# Mutating an antibody against a winged helix-turn-helix protein

The target was a bacterial winged helix-turn-helix domain-containing protein: MTQKENLISYLKNTGRCISGPQAKARFGIQNLSARMSELRKEGFTVVTGKNKSGNTTYEVTQKSQTRFEKSAR

The starting antibody Fv, numbered sequentially along each chain, was: VH: QVQLVESGGGVAQPGRSLRLSCAASGFTFSYYAMHWVRQAPGKGLEWVAGINASGIDTYYTDSVKGRFTISRDNSRSTLYLDINSLRAEDTAVYYCARFDEDDDGRLHALWGLGTLVTVSS VL: DIQVTQSPSSLSAFVGDRVTITCRASQGVLDYLNWYQQKPGRAPKLLISSASNLQRGVPSRFTASGSGTHFTLTISSLQPEDFATYYCQQEGYNGVWAFGGGTKVDIK

All structures and binding effects here came from computational prediction, not laboratory measurement.

## Trial 1: heavy-chain Y31L + light-chain Y32R

Heavy-chain Y31L + light-chain Y32R was computed to be strongly unfavorable. In the template, the best design so far, heavy-chain Y31 lay against target K50, N51 and K52, and light-chain Y32 against target Y10 and T14. Without both rings, no reliable complex emerged, and neither mutation could be blamed separately.

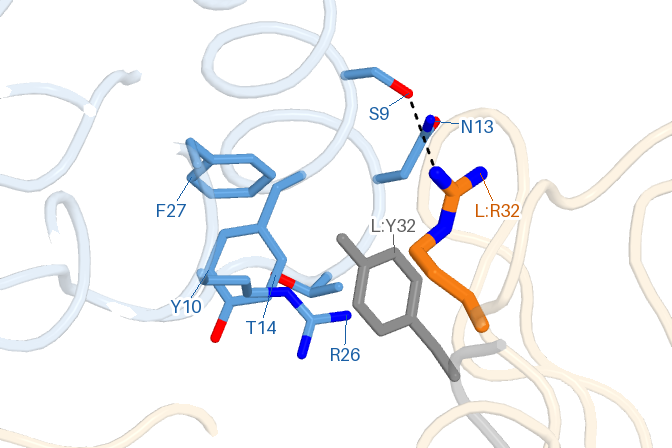
Light-chain Y32R near target Y10 and T14, with the old side chain gray, the new one orange and target residues blue. Dashes in these pictures mark polar contacts in a single prediction; a bond that most other predictions lack is treated as absent in the text.

## Trial 2: heavy-chain S54R

Heavy-chain S54R, in CDR-H2, was computed to be unfavorable. Serine had only grazed target V47 and E59. Arginine rested against V47 but formed no salt bridge with E59, while heavy-chain I56 lost target T61. The longer side chain may have disturbed the loop.

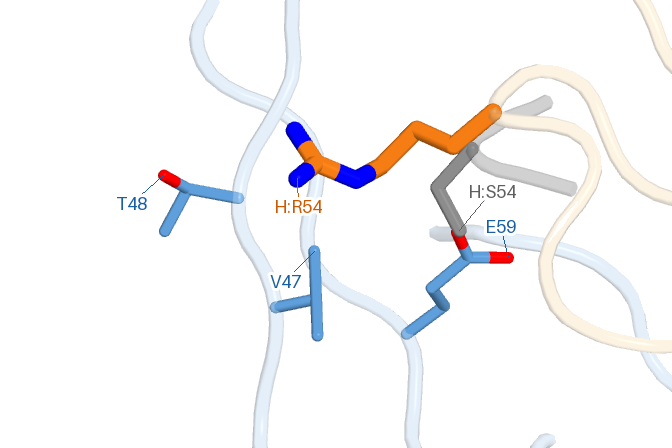
Heavy-chain S54R beside target V47 and E59.

## Trial 3: heavy-chain Y32W + D57Q

The heavy-chain pair Y32W + D57Q was computed to be highly unfavorable. Y32 had brushed target K52, while D57 had packed against target T61 and Q62 and hydrogen-bonded to the Q62 backbone. Both replacements were larger, but the variant's placement was too uncertain to show whether either fitted.

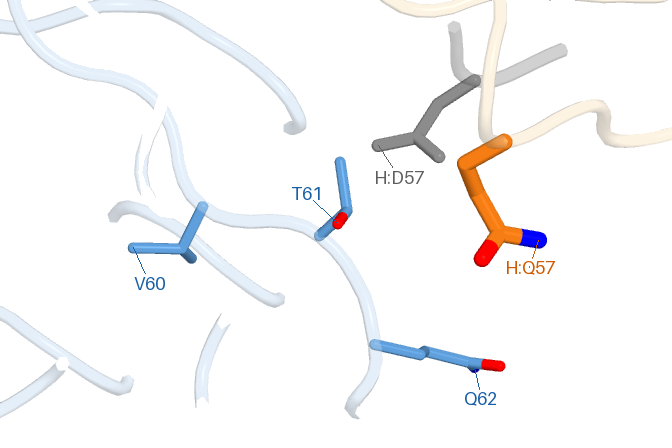
Heavy-chain D57Q near target T61 and Q62.

## Trial 4: heavy-chain S54D + D102Y

For heavy-chain S54D + D102Y, the computed effect was again strongly unfavorable, with no dependable binding mode. Aspartate at 54 might have repelled target E59, while tyrosine added bulk where D102 had made a backbone hydrogen bond to target Q22.

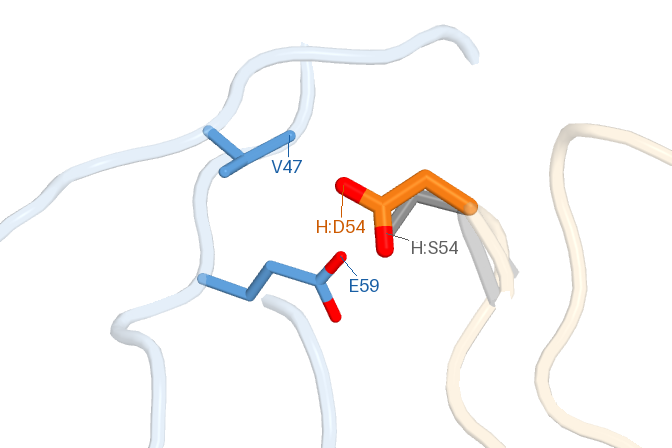
Heavy-chain S54D, overlaid on the template's pose, near target V47 and E59.

## Trial 5: light-chain N94V

Light-chain N94V was computed to be very unfavorable. This CDR-L3 asparagine had made little contact with target K12 and N13, yet valine left the docking uncertain. Branched valine may have strained the turn between light-chain Y93 and G95, whose backbones both hydrogen-bonded to that of target N13.

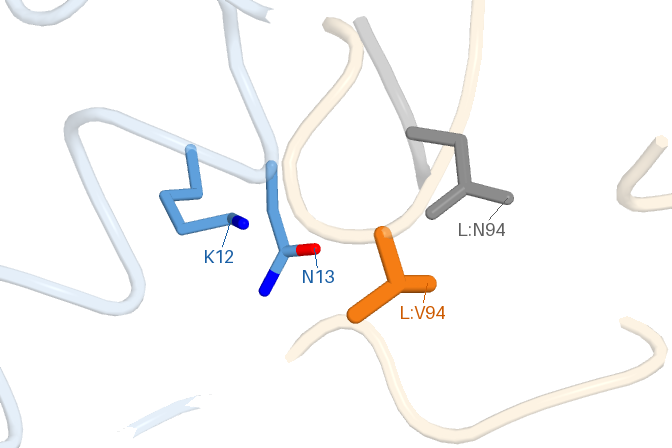
Light-chain N94V, overlaid on the template's pose, near target K12 and N13.

## Trial 6: light-chain G95P

Light-chain G95P was likewise computed to be strongly unfavorable, yielding no trustworthy complex. Proline lacks an amide hydrogen and cannot adopt many of glycine's conformations, so it probably disrupted the backbone pairing between G95 and target N13.

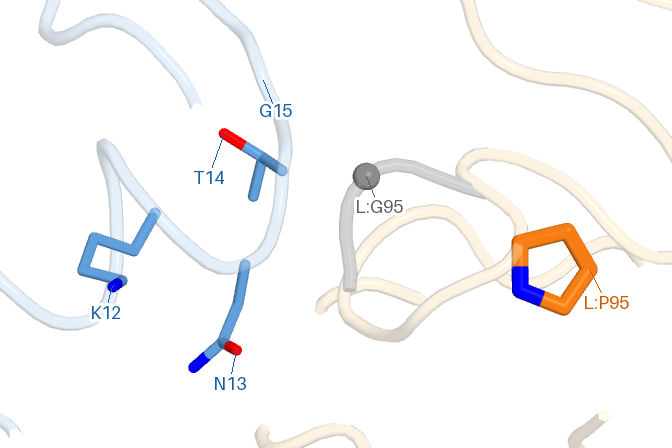
Light-chain G95P, overlaid on the template's pose, near target N13.

## Trial 7: heavy-chain D102P

Heavy-chain D102P was computed to be markedly unfavorable. D102 had bonded to target Q22 through its backbone, and the variant could not be placed reliably. Proline may have distorted CDR-H3 between two anchors: E101, salt-bridged to target R16 and R26, and D103, hydrogen-bonded to target S19, N51, S53 and N55.

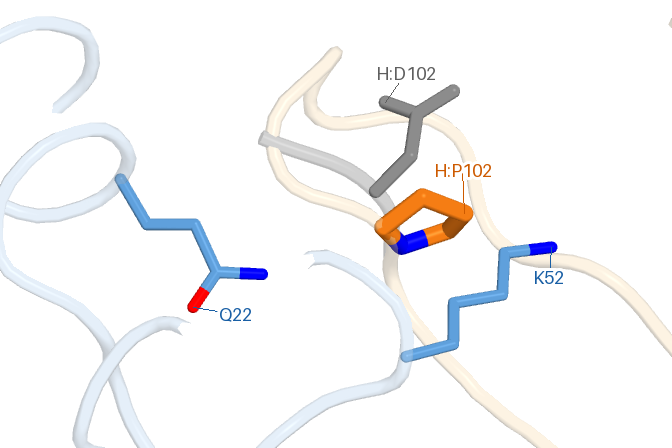
Heavy-chain D102P near target Q22 and K52.

## Trial 8: light-chain Y32N

On its own, light-chain Y32N was computed to be unfavorable. Tyrosine's packing against target Y10 and T14 gave way to faint contact with T14 and R26. The smaller asparagine apparently covered this patch less well.

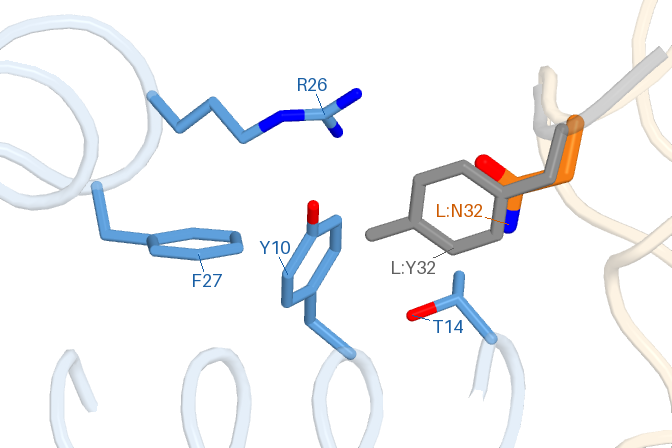
Light-chain Y32N among target Y10, T14 and R26.

## Trial 9: heavy-chain N52H + D57H

Heavy-chain N52H + D57H was computed to be unfavorable. H52 kept asparagine's hydrogen bond to target E59 and added one to the target G15 backbone. H57 retained target T61 but exchanged Q62 for E59, which also gained bonds from the heavy-chain A53 and S54 backbones.

Meanwhile, heavy-chain I56 lost target T61, and heavy-chain Y59 lost target Q62. The extra hydrogen bonds seemingly did not repay the lost packing.

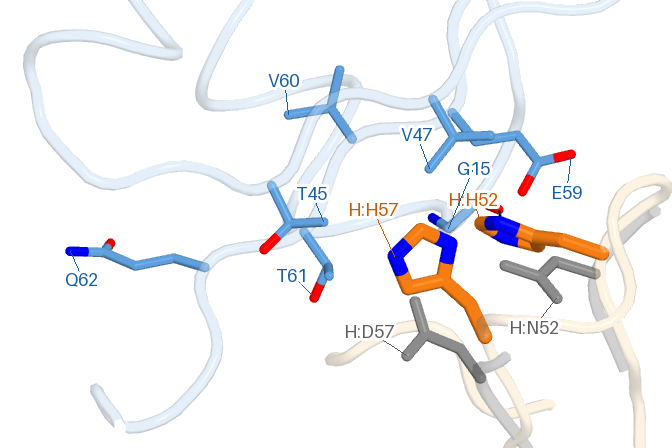
Heavy-chain N52H + D57H around target G15, E59, T61 and Q62.

## Trial 10: light-chain L30R

Light-chain L30R was computed to be favorable and became the template. Leucine in CDR-L1 had hardly reached target S9, whereas arginine hydrogen-bonded to it. A long side chain with a polar tip plausibly suited this polar helix surface. Elsewhere, heavy-chain E101 switched from its backbone to its side chain in bonding target Q22, and heavy-chain D102 lost its bond to that residue.

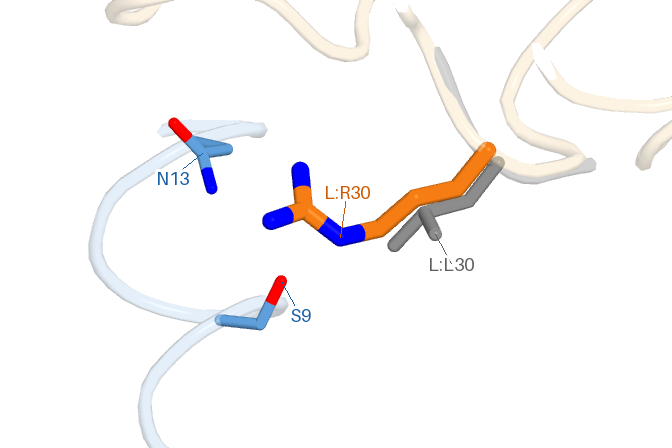
Light-chain L30R beside target S9 and N13.

## Trial 11: light-chain Y93L

Light-chain Y93L was computed to be strongly unfavorable. In this template, tyrosine only skimmed target N13, and leucine similarly skimmed K12 and N13. Light-chain Y32 gained packing against target N13, and heavy-chain I56 lost target T61. These small shifts did not explain so large an effect.

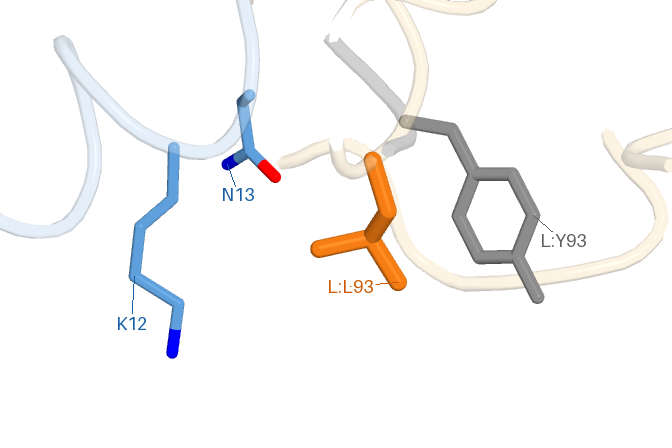
Light-chain Y93L near target K12 and N13.

## Trial 12: heavy-chain Y32I + D103Y

Together, heavy-chain Y32I + D103Y were computed to be highly unfavorable. I32 gave up a marginal contact with target K52, which heavy-chain Y31 also lost. Y103 still lay against target P21 but lost aspartate's hydrogen bonds to target S19, N51, S53, N55 and the Q22 backbone.

New bonds to target E59 and Y10 appeared elsewhere. Losing the network around a compact carboxylate was a plausible cause, although neither mutation was tested alone.

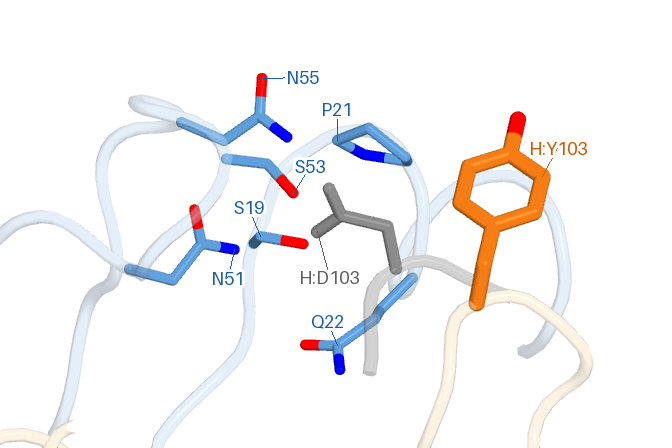
Heavy-chain D103Y among target S19, P21, N51, S53 and N55.

## Trial 13: heavy-chain S54N + light-chain E91D

The computed effect of heavy-chain S54N + light-chain E91D was strongly unfavorable. N54 still grazed target V47, though no longer E59, and the shorter D91 preserved the salt bridge to target R16. The contacts left the size of the setback unexplained.

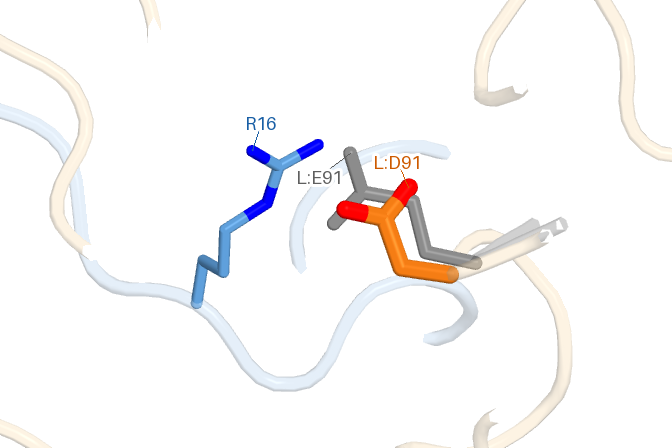
Light-chain E91D beside target R16.

## Trial 14: heavy-chain L107S

Heavy-chain L107S was computed to be favorable and was carried forward. Leucine had lightly touched target R16, while serine made no persistent target contact. Heavy-chain E101 returned to bonding target Q22 through its backbone, and heavy-chain D103 lost target S53. Any benefit was probably indirect, perhaps from giving CDR-H3 room to settle.

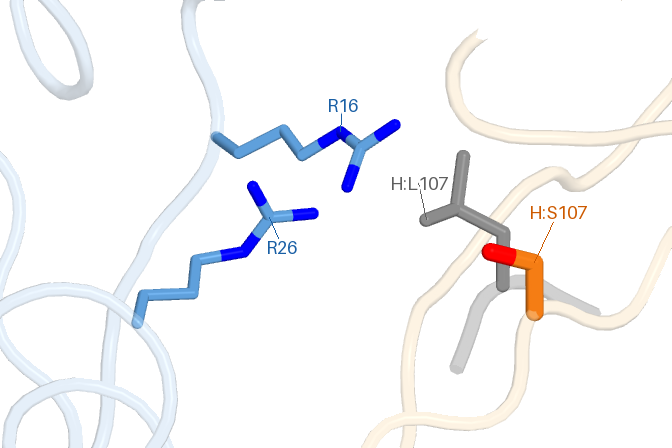
Heavy-chain L107S near target R16 and R26.

## Trial 15: light-chain Y32F

Light-chain Y32F was computed to be very unfavorable. Phenylalanine kept the packing against target Y10 and T14, but light-chain G95 lost its backbone bond to target N13. New contacts joined light-chain D31 to target R26, light-chain N94 to target K12, and heavy-chain I56 to target V47.

A ring alone was evidently insufficient. Since asparagine was also unfavorable here, tyrosine's combination of bulk and polarity may have mattered, although no hydrogen bond from its hydroxyl to the target was seen.

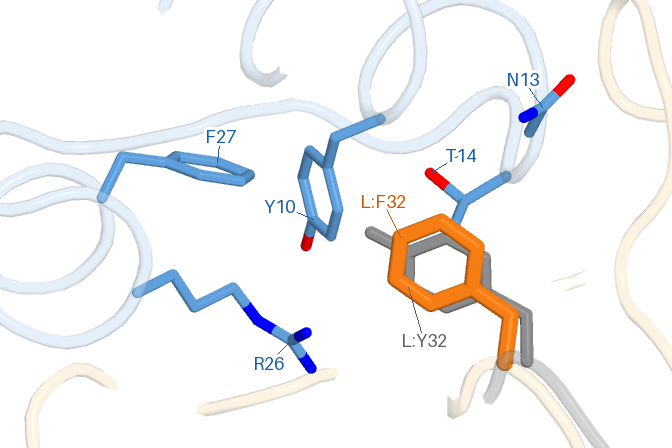
Light-chain Y32F beside target Y10 and T14.

## Trial 16: heavy-chain F29L + A33P

Heavy-chain F29L + A33P, both in CDR-H1, was computed to be favorable and entered the template. Neither original residue had steadily contacted the target. L29 remained out of contact, while P33 brushed target G15 and R16. The heavy-chain S54 backbone gained a hydrogen bond to target E59, and light-chain N94 lost its bond to the target N13 backbone. The pair may have reshaped the loop, but their contributions could not be separated.

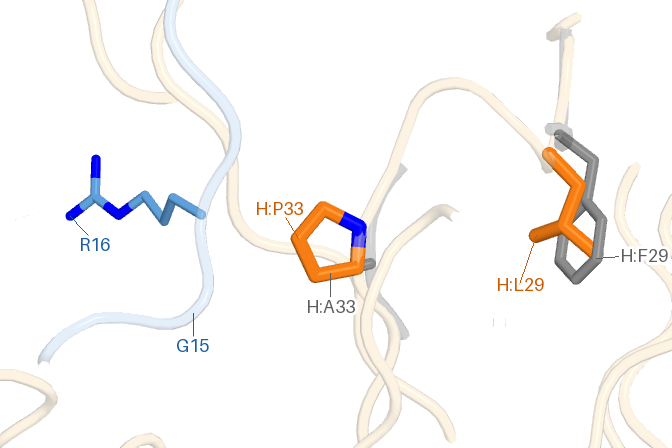
Heavy-chain F29L + A33P with target G15 and R16.

## The final design

The best design combined light-chain L30R with heavy-chain F29L + A33P + L107S. It was computed to be far more favorable than the start, with a confidently predicted interface.

Its sequence was: VH: QVQLVESGGGVAQPGRSLRLSCAASGFTLSYYPMHWVRQAPGKGLEWVAGINASGIDTYYTDSVKGRFTISRDNSRSTLYLDINSLRAEDTAVYYCARFDEDDDGRSHALWGLGTLVTVSS VL: DIQVTQSPSSLSAFVGDRVTITCRASQGVRDYLNWYQQKPGRAPKLLISSASNLQRGVPSRFTASGSGTHFTLTISSLQPEDFATYYCQQEGYNGVWAFGGGTKVDIK

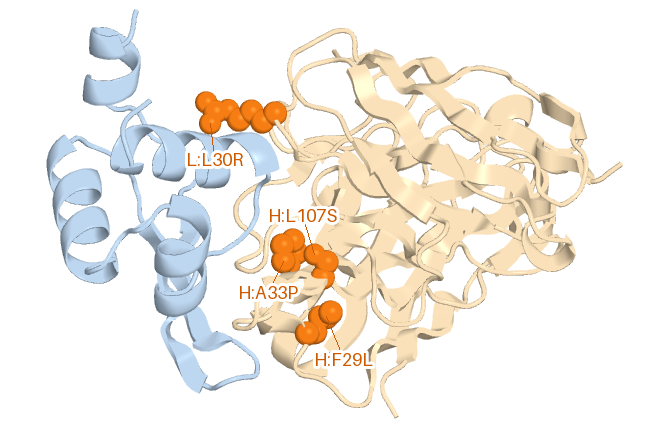
The final complex, with the target pale blue, the antibody pale orange and the mutated side chains as orange spheres.

## What the predictions favored

The predictions favored acidic side chains at the center: heavy-chain E101 against target R16 and R26, light-chain E91 against R16, and heavy-chain D103 among target S19, N51 and N55. Heavy-chain F99 also packed against target R16.

Along the target's first helix, they favored light-chain arginine at 30, bonding to target N6 and S9, and tyrosine at 32, covering target Y10 and T14. Light-chain Y93, N94 and G95 were best left intact beside target N13.

On the heavy chain, Y31 covered target K50 to K52, N52 and a small S54 met target E59, and I56, D57 and Y59 held target T61 and Q62. Serine was preferred to leucine at 107, and L29 with P33 was favored as a pair.

The predictions argued against proline at light-chain 95 or heavy-chain 102, larger residues at heavy-chain 54, and trading established packing for extra hydrogen bonds. Even conservative or barely contacting substitutions could carry a large predicted cost.